# Side-chain changes in a minibinder against a Frankia DUF4262 protein

A tryptophan on a histidine-rich helix marks the site explored here on a DUF4262 domain-containing protein from Frankia. Nearby lie a strand whose backbone is available for pairing and a patch of histidines beside an aspartate.

Target sequence: METELQFDGHRRHTAWIRDTIHRHGWAVQAVLAEPDTGEPDHAYTIGLTALHHPELLIAGLHPHDAAALLNQLATRIRAGDPPPADTTLDDLAPPRRHHLLTLDAAASDELLLHANALYQHPDGPPVAALQIIWSDPTGRLPWEAGCTGDATHQPLAGPPPDPPHRTTGDRPHP

Starting binder, 63 residues: MSEIKEGIGVAPNKRGRYVLRIGNMAFILPNPKERARKMLREAEERGDEELARAFRFLLEFIE

Modelled complex:
Amino acid sequence: METELQFDGHRRHTAWIRDTIHRHGWAVQAVLAEPDTGEPDHAYTIGLTALHHPELLIAGLHPHDAAALLNQLATRIRAGDPPPADTTLDDLAPPRRHHLLTLDAAASDELLLHANALYQHPDGPPVAALQIIWSDPTGRLPWEAGCTGDATHQPLAGPPPDPPHRTTGDRPHP
Amino acid sequence: MSEIKEGIGVAPNKRGRYVLRIGNMAFILPNPKERARKMLREAEERGDEELARAFRFLLEFIE
Repeated sequence: METELQFDGHRRHTAWIRDTIHRHGWAVQAVLAEPDTGEPDHAYTIGLTALHHPELLIAGLHPHDAAALLNQLATRIRAGDPPPADTTLDDLAPPRRHHLLTLDAAASDELLLHANALYQHPDGPPVAALQIIWSDPTGRLPWEAGCTGDATHQPLAGPPPDPPHRTTGDRPHP
Repeated sequence: MSEIKEGIGVAPNKRGRYVLRIGNMAFILPNPKERARKMLREAEERGDEELARAFRFLLEFIE
């Protein structure tokens, strides 16, 4: 145990991240919370920035399930079919719906440490990131009326979407 | 550990946290014994044998 130097461990992990990005396209890092803190686990991608796409993050879901969703969506992005930010997907893991919520810059800085270490420019903003928000089993997102269960406990690391627009009062678009 | 296969690797980080790597995934564990036991129990309950083997390997390493 004590034969592995802490300094070497950091370099080994960084090297593994870079090698994984090179060989696979991205790495997935699951950060497991301390027991009994009440804090959620979270997982995020490292490598989509090099594909000119925000990184992806998911919080409050079992780490293996989170990794599966992250890998599935990252595969779509690499294939040239990135869904738009701030939209809801019906086809990622039906019957649940998933929403791509833009992360606040402060949340990106706090939660995506190794992605920022790799991609953040000096004096630049934290990496762009989208949070995959998962619905309850009936497809209700946490901000929607009637959402129940574990989905209501997931943290939102960015502003939830505005209430649905009404057509009255909107300026016509040409 | 000469029996590390298929991208499974374990190393402590600077702060005494453990990093378990499998495929393109890395797990960062702040309390390696307690959290690893929890993860193993959960993997066994879900029938996820690949993940269960990875966390059994981690526990053997850190014991």

All structures and effects on binding were computed rather than measured, so they may be mistaken.

In the starting model, binder Asn24, Ala26 and Ile28 formed backbone hydrogen bonds with target Val28, Ala30 and Leu32, laying the binder's third strand alongside the target's. Binder Arg21 and Ala26 rested against the tryptophan, Trp16, while the binder's helical region reached target His62, His64 and Asp65. Each candidate was made from the current lead and compared with it, beginning with this design.

## 1. E42K

Glu42, in the binder's first helix, lay against target His62 and hydrogen-bonded to it. With lysine there, the candidate ranked about the same, and the starting design stayed.

Lys42 still touched His62 but exchanged the hydrogen bond for a salt bridge to target Asp65. One polar interaction may simply have compensated for the other.

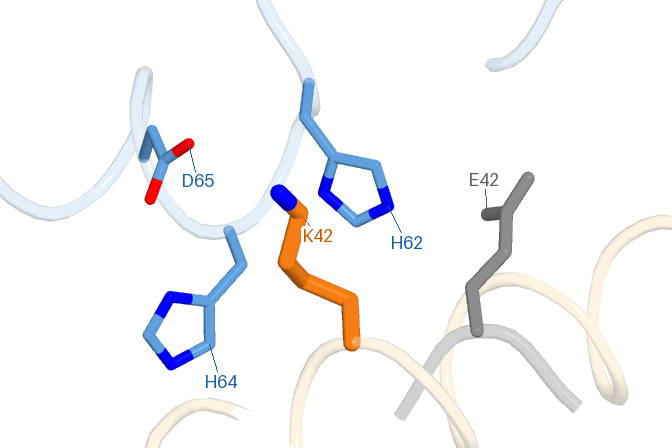
E42K is shown near target His62, His64 and Asp65, with the old side chain gray, the new one orange and target residues blue. Only one of the repeated predictions is pictured each time, with dashes for its possible hydrogen bonds; a bond that most other predictions lack is treated as absent in the text.

## 2. N13L

Asn13, in the binder's first strand, had no lasting contact with the target. Changing it to leucine made the modelled interaction much stronger, and this candidate became the current lead.

Leu13 settled against target Gly9. Glycine has no side chain and leaves a shallow opening on a helix, which a nonpolar leucine could probably cover at less cost than a water-loving asparagine.

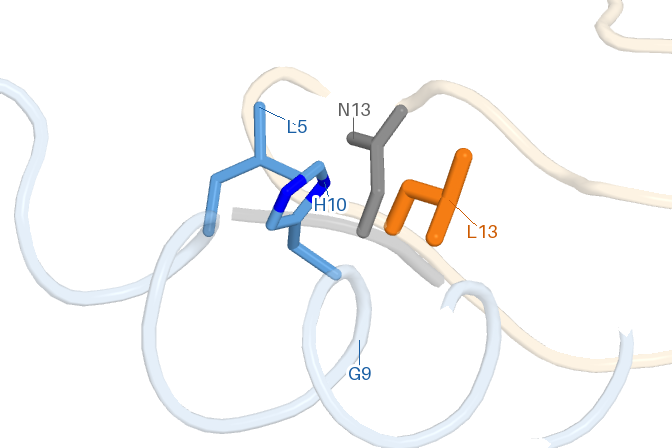
N13L is shown with target Leu5, Gly9 and His10.

## 3. R35Y

Arg35, in the binder's first helix, touched target Leu32 and formed a salt bridge with target Asp41. The tyrosine candidate underperformed in silico and was dropped.

Tyr35 kept the Leu32 contact without the salt bridge, and binder Met39 lost touch with target Pro63. Losing the charge pair may have mattered, but so may the difficulty of fitting a rigid ring here.

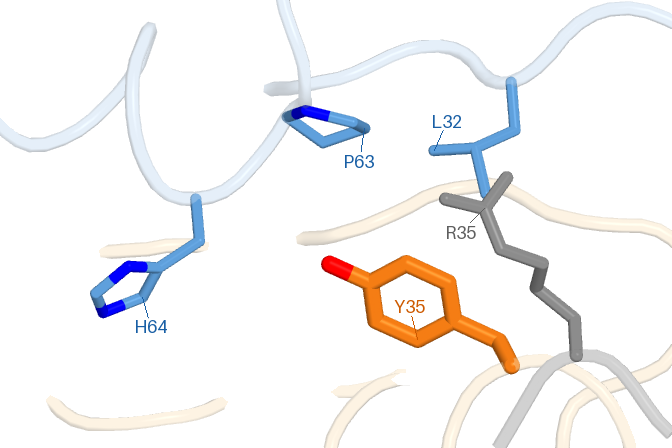
R35Y appears with target Leu32, Pro63 and His64, the old binder superimposed on the new pose.

## 4. I4E/P30A

Binder Ile4 had no regular target partner, whereas Pro30, just beyond the third strand, lay against target Leu32, Ala33 and Glu34. The candidate ranked higher, and both changes were carried forward.

Glu4 made no persistent contact, and Ala30 kept only Glu34. Elsewhere, binder Met1, Val19 and Met25 gained contacts with target Leu5, His13 and Pro63, respectively. The benefit may have come from a resettling of the interface, though neither change could be credited alone.

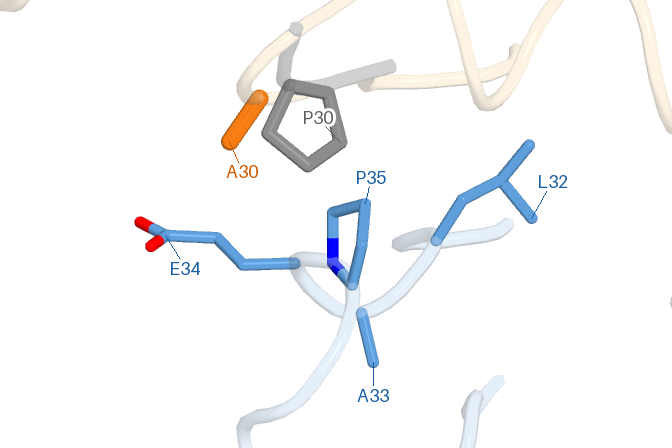
P30A is shown beside target Leu32, Ala33, Glu34 and Pro35.

## 5. R15K/N31S/R46K

Binder Arg15 and Asn31 only grazed target Gln6 and Pro35, respectively, while Arg46 touched target His62 and paired with Asp65. Together the changes weakened the modelled interaction, so none was kept.

Lys15 remained marginal, and Ser31 sat more firmly against Pro35. Lys46 preserved the salt bridge but lost His62, and binder Val19 parted from target His13. Arginine's flat end group may suit a neighboring histidine better than lysine's amine, although this candidate did not isolate that effect.

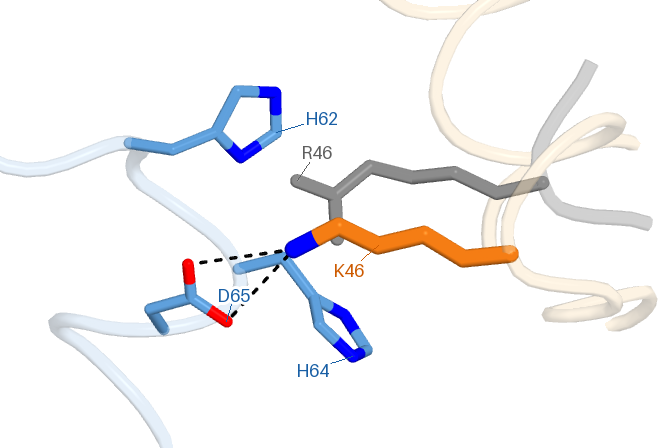
R46K is shown with target His62, His64 and Asp65.

## 6. I28V/L29F

In the binder's pairing strand, Ile28 touched target Gln29 and made backbone bonds to target Ala30 and Leu32, while Leu29 leaned on that same leucine. This candidate ranked far worse and was discarded.

Val28 and Phe29 retained all those interactions, and only the contact between binder Met1 and target Leu5 vanished. The contacts did not explain so large a drop. Altered packing within the binder was one possibility.

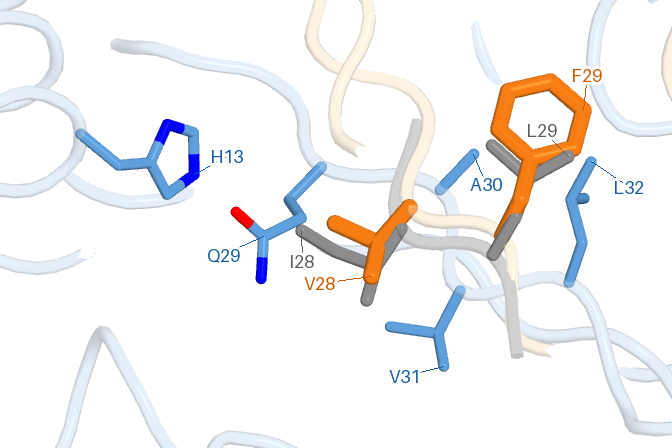
I28V/L29F appears among target His13, Gln29, Ala30, Val31 and Leu32.

## 7. M1S

Met1, at the binder's amino terminus, rested on target Leu5. Serine left the ranking essentially unchanged, and the current lead kept methionine.

Ser1 only brushed Leu5. This terminal contact therefore seemed to be worth little, making its loss an unlikely explanation for the previous result.

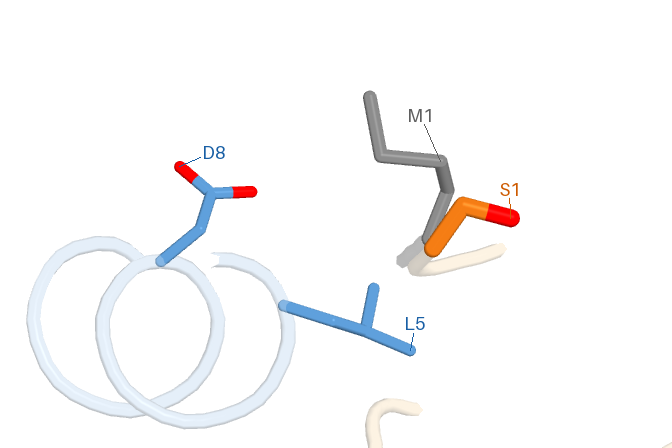
M1S is shown near target Leu5 and Asp8.

## 8. R21A/A30P/R35Q

Arg21, in the binder's second strand, lay against target His13 and Trp16, and binder Ala30 touched target Glu34. Binder Arg35 contacted target Leu32, the Ala33 backbone and Asp41. The combination outperformed the current lead in silico and replaced it.

Ala21 kept Trp16, and the restored Pro30 reached both Leu32 and Glu34. Gln35 retained the Leu32 contact and the hydrogen bond to Ala33, so a better design was possible without the Asp41 salt bridge. Proline may have stiffened the loop, and shedding long, charged side chains may have eased burial, but their contributions were not separated.

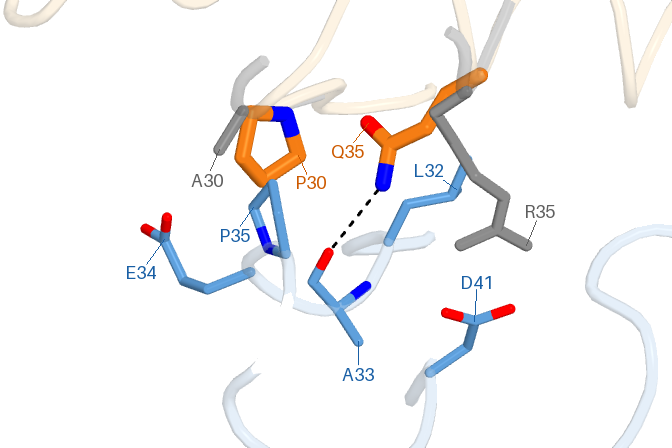
R35Q and A30P are shown with target Leu32, Ala33, Glu34, Pro35 and Asp41.

## 9. E3R

Binder Glu3 sat in the opening loop without a stable target contact. Reversing its charge made no appreciable difference to the ranking, and the change was not kept.

Arg3 found no steady partner either, suggesting that this position lay outside the working interface.

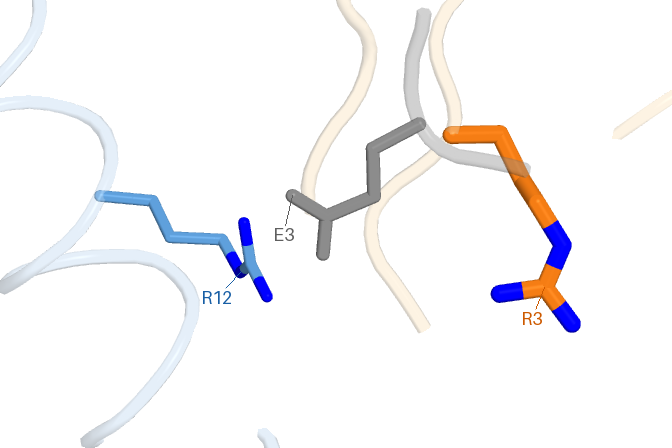
E3R is shown with target Arg12.

## 10. P12Y/A21I

Binder Pro12 touched target Leu5, and Ala21 touched target Trp16. With both enlarged, the candidate ranked about level with the current lead, which stayed in place.

Tyr12 skimmed target Leu5, Gln6 and Gly9, while Ile21 kept Trp16. Binder Leu13 and Lys14 lost their hold on target His10, but binder Ala26 gained a hydrogen bond to target Gln29. These shifts may have offset each other.

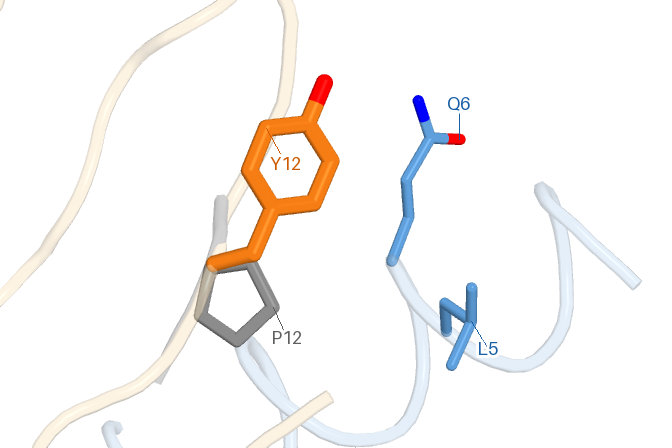
P12Y appears beside target Leu5 and Gln6.

## 11. N24D/I28L

Binder Asn24, in the loop before the pairing strand, hydrogen-bonded to target His24 and Asn71, while Ile28 touched target Gln29 and Val31. The modelled interaction was about as strong after the changes, and neither was adopted.

Asp24 lost those hydrogen bonds but lay against target Thr20 and His24, and Leu28 kept Val31 while losing Gln29. Both positions preserved their backbone pairing, which probably mattered more than these side-chain details.

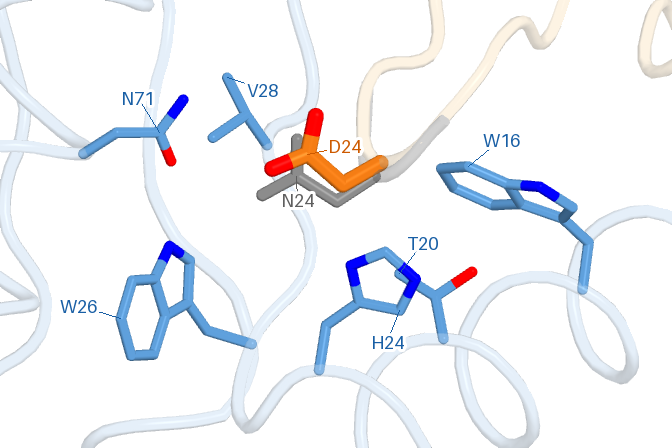
N24D is shown among target Trp16, Thr20, His24, Trp26, Val28 and Asn71.

## 12. M25D

Met25, in the binder's pairing strand, rested against target Ala67. Aspartate neither raised nor lowered the ranking appreciably, so methionine remained.

Asp25 hydrogen-bonded to target Asn71, while binder Asn24 lost its own bond to that residue. Having a polar partner within reach may explain why a charge was tolerated in place of a nonpolar contact.

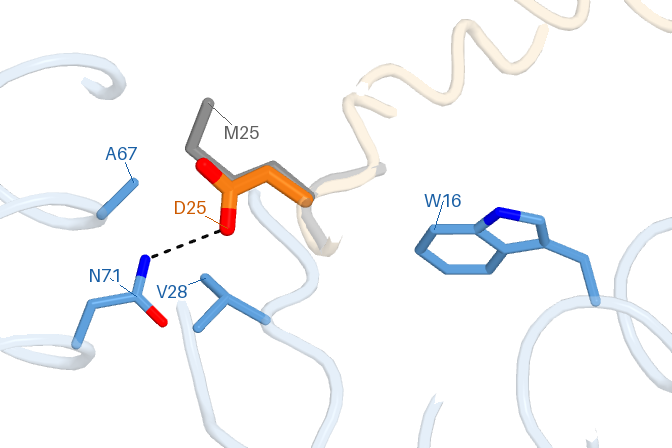
M25D is shown with target Trp16, Val28, Ala67 and Asn71.

## 13. E42T

Binder Glu42 formed a hydrogen bond with target His62. The threonine candidate performed much like the current lead in silico and was set aside.

Thr42 touched His62 without that bond. As with the earlier lysine, the result suggested that this hydrogen bond was dispensable.

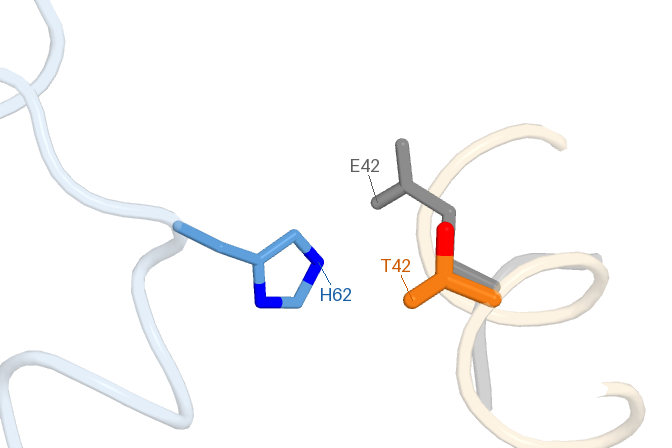
E42T appears next to target His62.

## 14. P30E

Binder Pro30 nestled against target Leu32 and Glu34. Glutamate made the modelled interaction weaker, and proline was retained.

Glu30 lost Leu32 and placed its negative charge close to that of Glu34. Repulsion was a likely cause, consistent with uncharged alanine and proline both having appeared here in improved candidates.

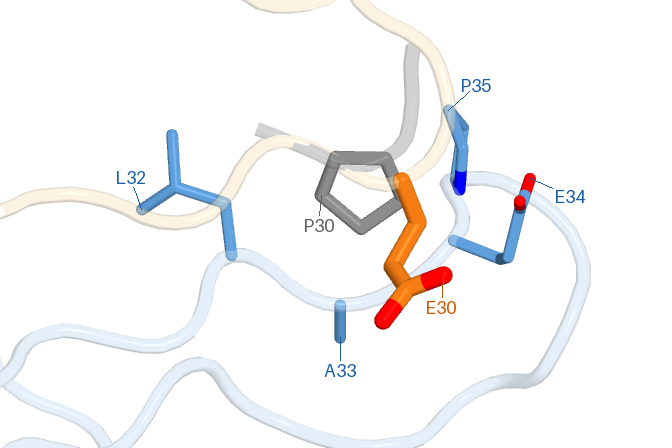
P30E is shown against target Leu32, Ala33, Glu34 and Pro35.

## 15. E3Y/N31V/R46Y

Binder Glu3 had no lasting partner, Asn31 touched target Pro35, and Arg46 met target His62 and formed a salt bridge with Asp65. The ranking held roughly steady, leaving the current lead unchanged.

Tyr3 remained unengaged, and Val31 kept Pro35. Tyr46 spread across target His62, His64 and Asp65 and hydrogen-bonded to the aspartate. Its ring and hydroxyl may together have made up for the salt bridge.

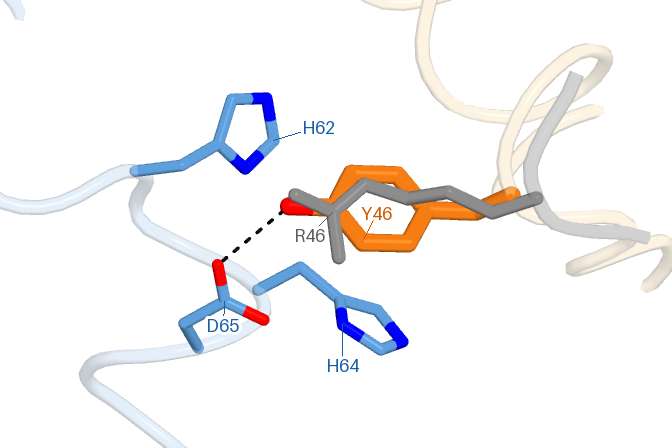
R46Y is shown with target His62, His64 and Asp65.

## 16. F27P/L29M

Phe27, midway along the binder's pairing strand, lay against target Ala30 and Pro63, while Leu29 now only grazed target Leu32. The candidate ranked far lower and was rejected.

The binder could not be placed reliably, so no new contacts could be assigned. Proline lacks an amide hydrogen and fits poorly within strands, and here it also removed an aromatic contact. It was the likelier cause, though the methionine may have contributed.

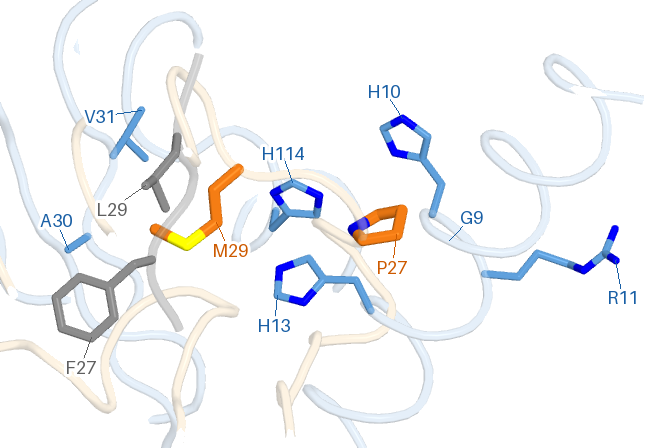
F27P/L29M is superimposed on the earlier design's pose, with target residues including His10, His13, Ala30 and Val31.

## 17. K14Y/L29D/R46Q

Binder Lys14 touched target His10 and bonded to it through its backbone. Leu29 brushed target Leu32, and Arg46 engaged target His62 and Asp65. This combination underperformed by a wide margin in silico and was not carried forward.

Tyr14 met target Gln6 instead of His10, Asp29 lay against Leu32, and Gln46 lost the salt bridge, only skimming target His62 and His64. Binder Pro12 also left target Leu5. The lost polar bonds and a charge beside leucine could each have been costly.

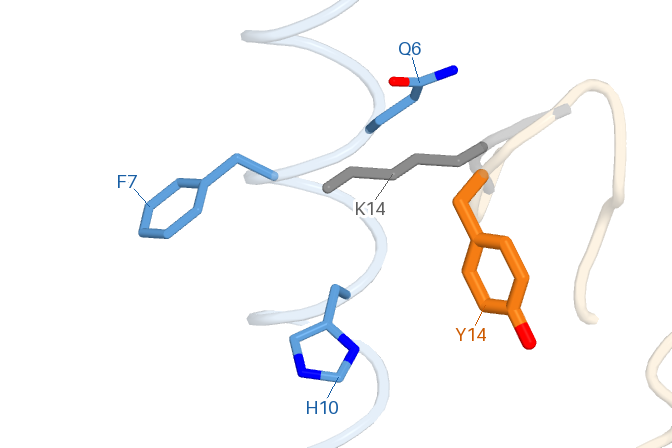
K14Y appears with target Gln6, Phe7 and His10.

## 18. V19P/F27H/R46I

Val19, in the binder's second strand, touched target His13. Phe27 covered target Ala30 and Pro63, and Arg46 contacted target His62 and Asp65. The modelled interaction became far weaker, and the current lead stood.

No dependable arrangement of the complex emerged. Proline could have disrupted the binder's sheet, histidine made a nonpolar contact position more polar, and isoleucine could not form a salt bridge, but their shares in the loss were unknown.

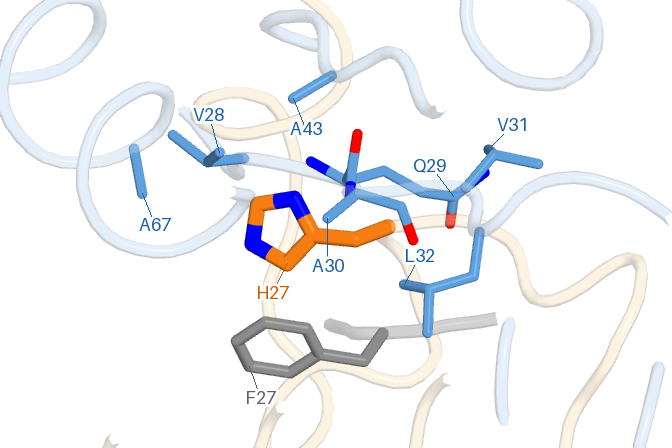
F27H is overlaid on the earlier design's pose, with target residues including Val28, Ala30, Leu32 and Ala67.

## The resulting design

Candidate 8 was the best overall and ranked far higher than the start. It carried I4E/N13L/R21A/R35Q, with position 30 returned to its original proline.

Final sequence: MSEEKEGIGVAPLKRGRYVLAIGNMAFILPNPKEQARKMLREAEERGDEELARAFRFLLEFIE

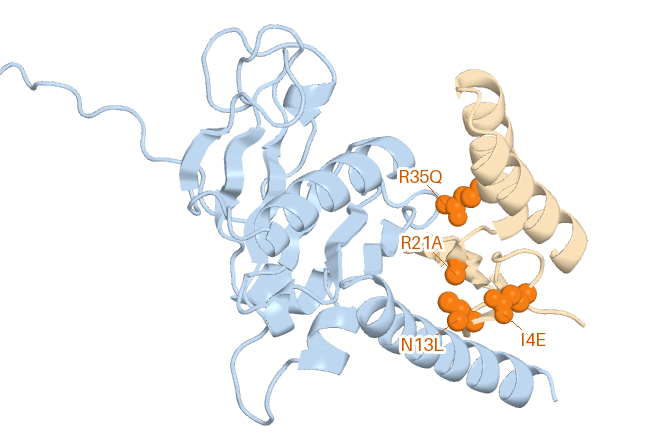
The whole final complex is shown with the target pale blue, the binder pale orange and side chains that differ from the start as orange spheres.

## What this target wants from a binder

The predictions favored a binder that paired the backbone of positions 24, 26 and 28 with target Val28, Ala30 and Leu32 while covering the neighboring helix with nonpolar side chains. The clearest single gain was leucine at binder position 13, beside target Gly9 and His10. Binder Val19 met target His13, and alanines at 21 and 26 sufficed against target Trp16.

Along the target loop from Leu32 to Pro35, the models favored uncharged proline or alanine at binder position 30 and accommodated glutamine or arginine at 35. Near target His62 and Asp65, arginine or tyrosine at binder position 46 appeared suitable, each offering a flat surface and a polar bond. Binder positions 1, 3, 25 and 42 tolerated the changes tried without benefit.

The predictions disfavored a negative charge at binder position 30 and tyrosine at 35. They also favored keeping binder Phe27 and Leu29 and avoiding new prolines in the strands. Every candidate that departed from those choices ranked far worse, although each carried more than one change.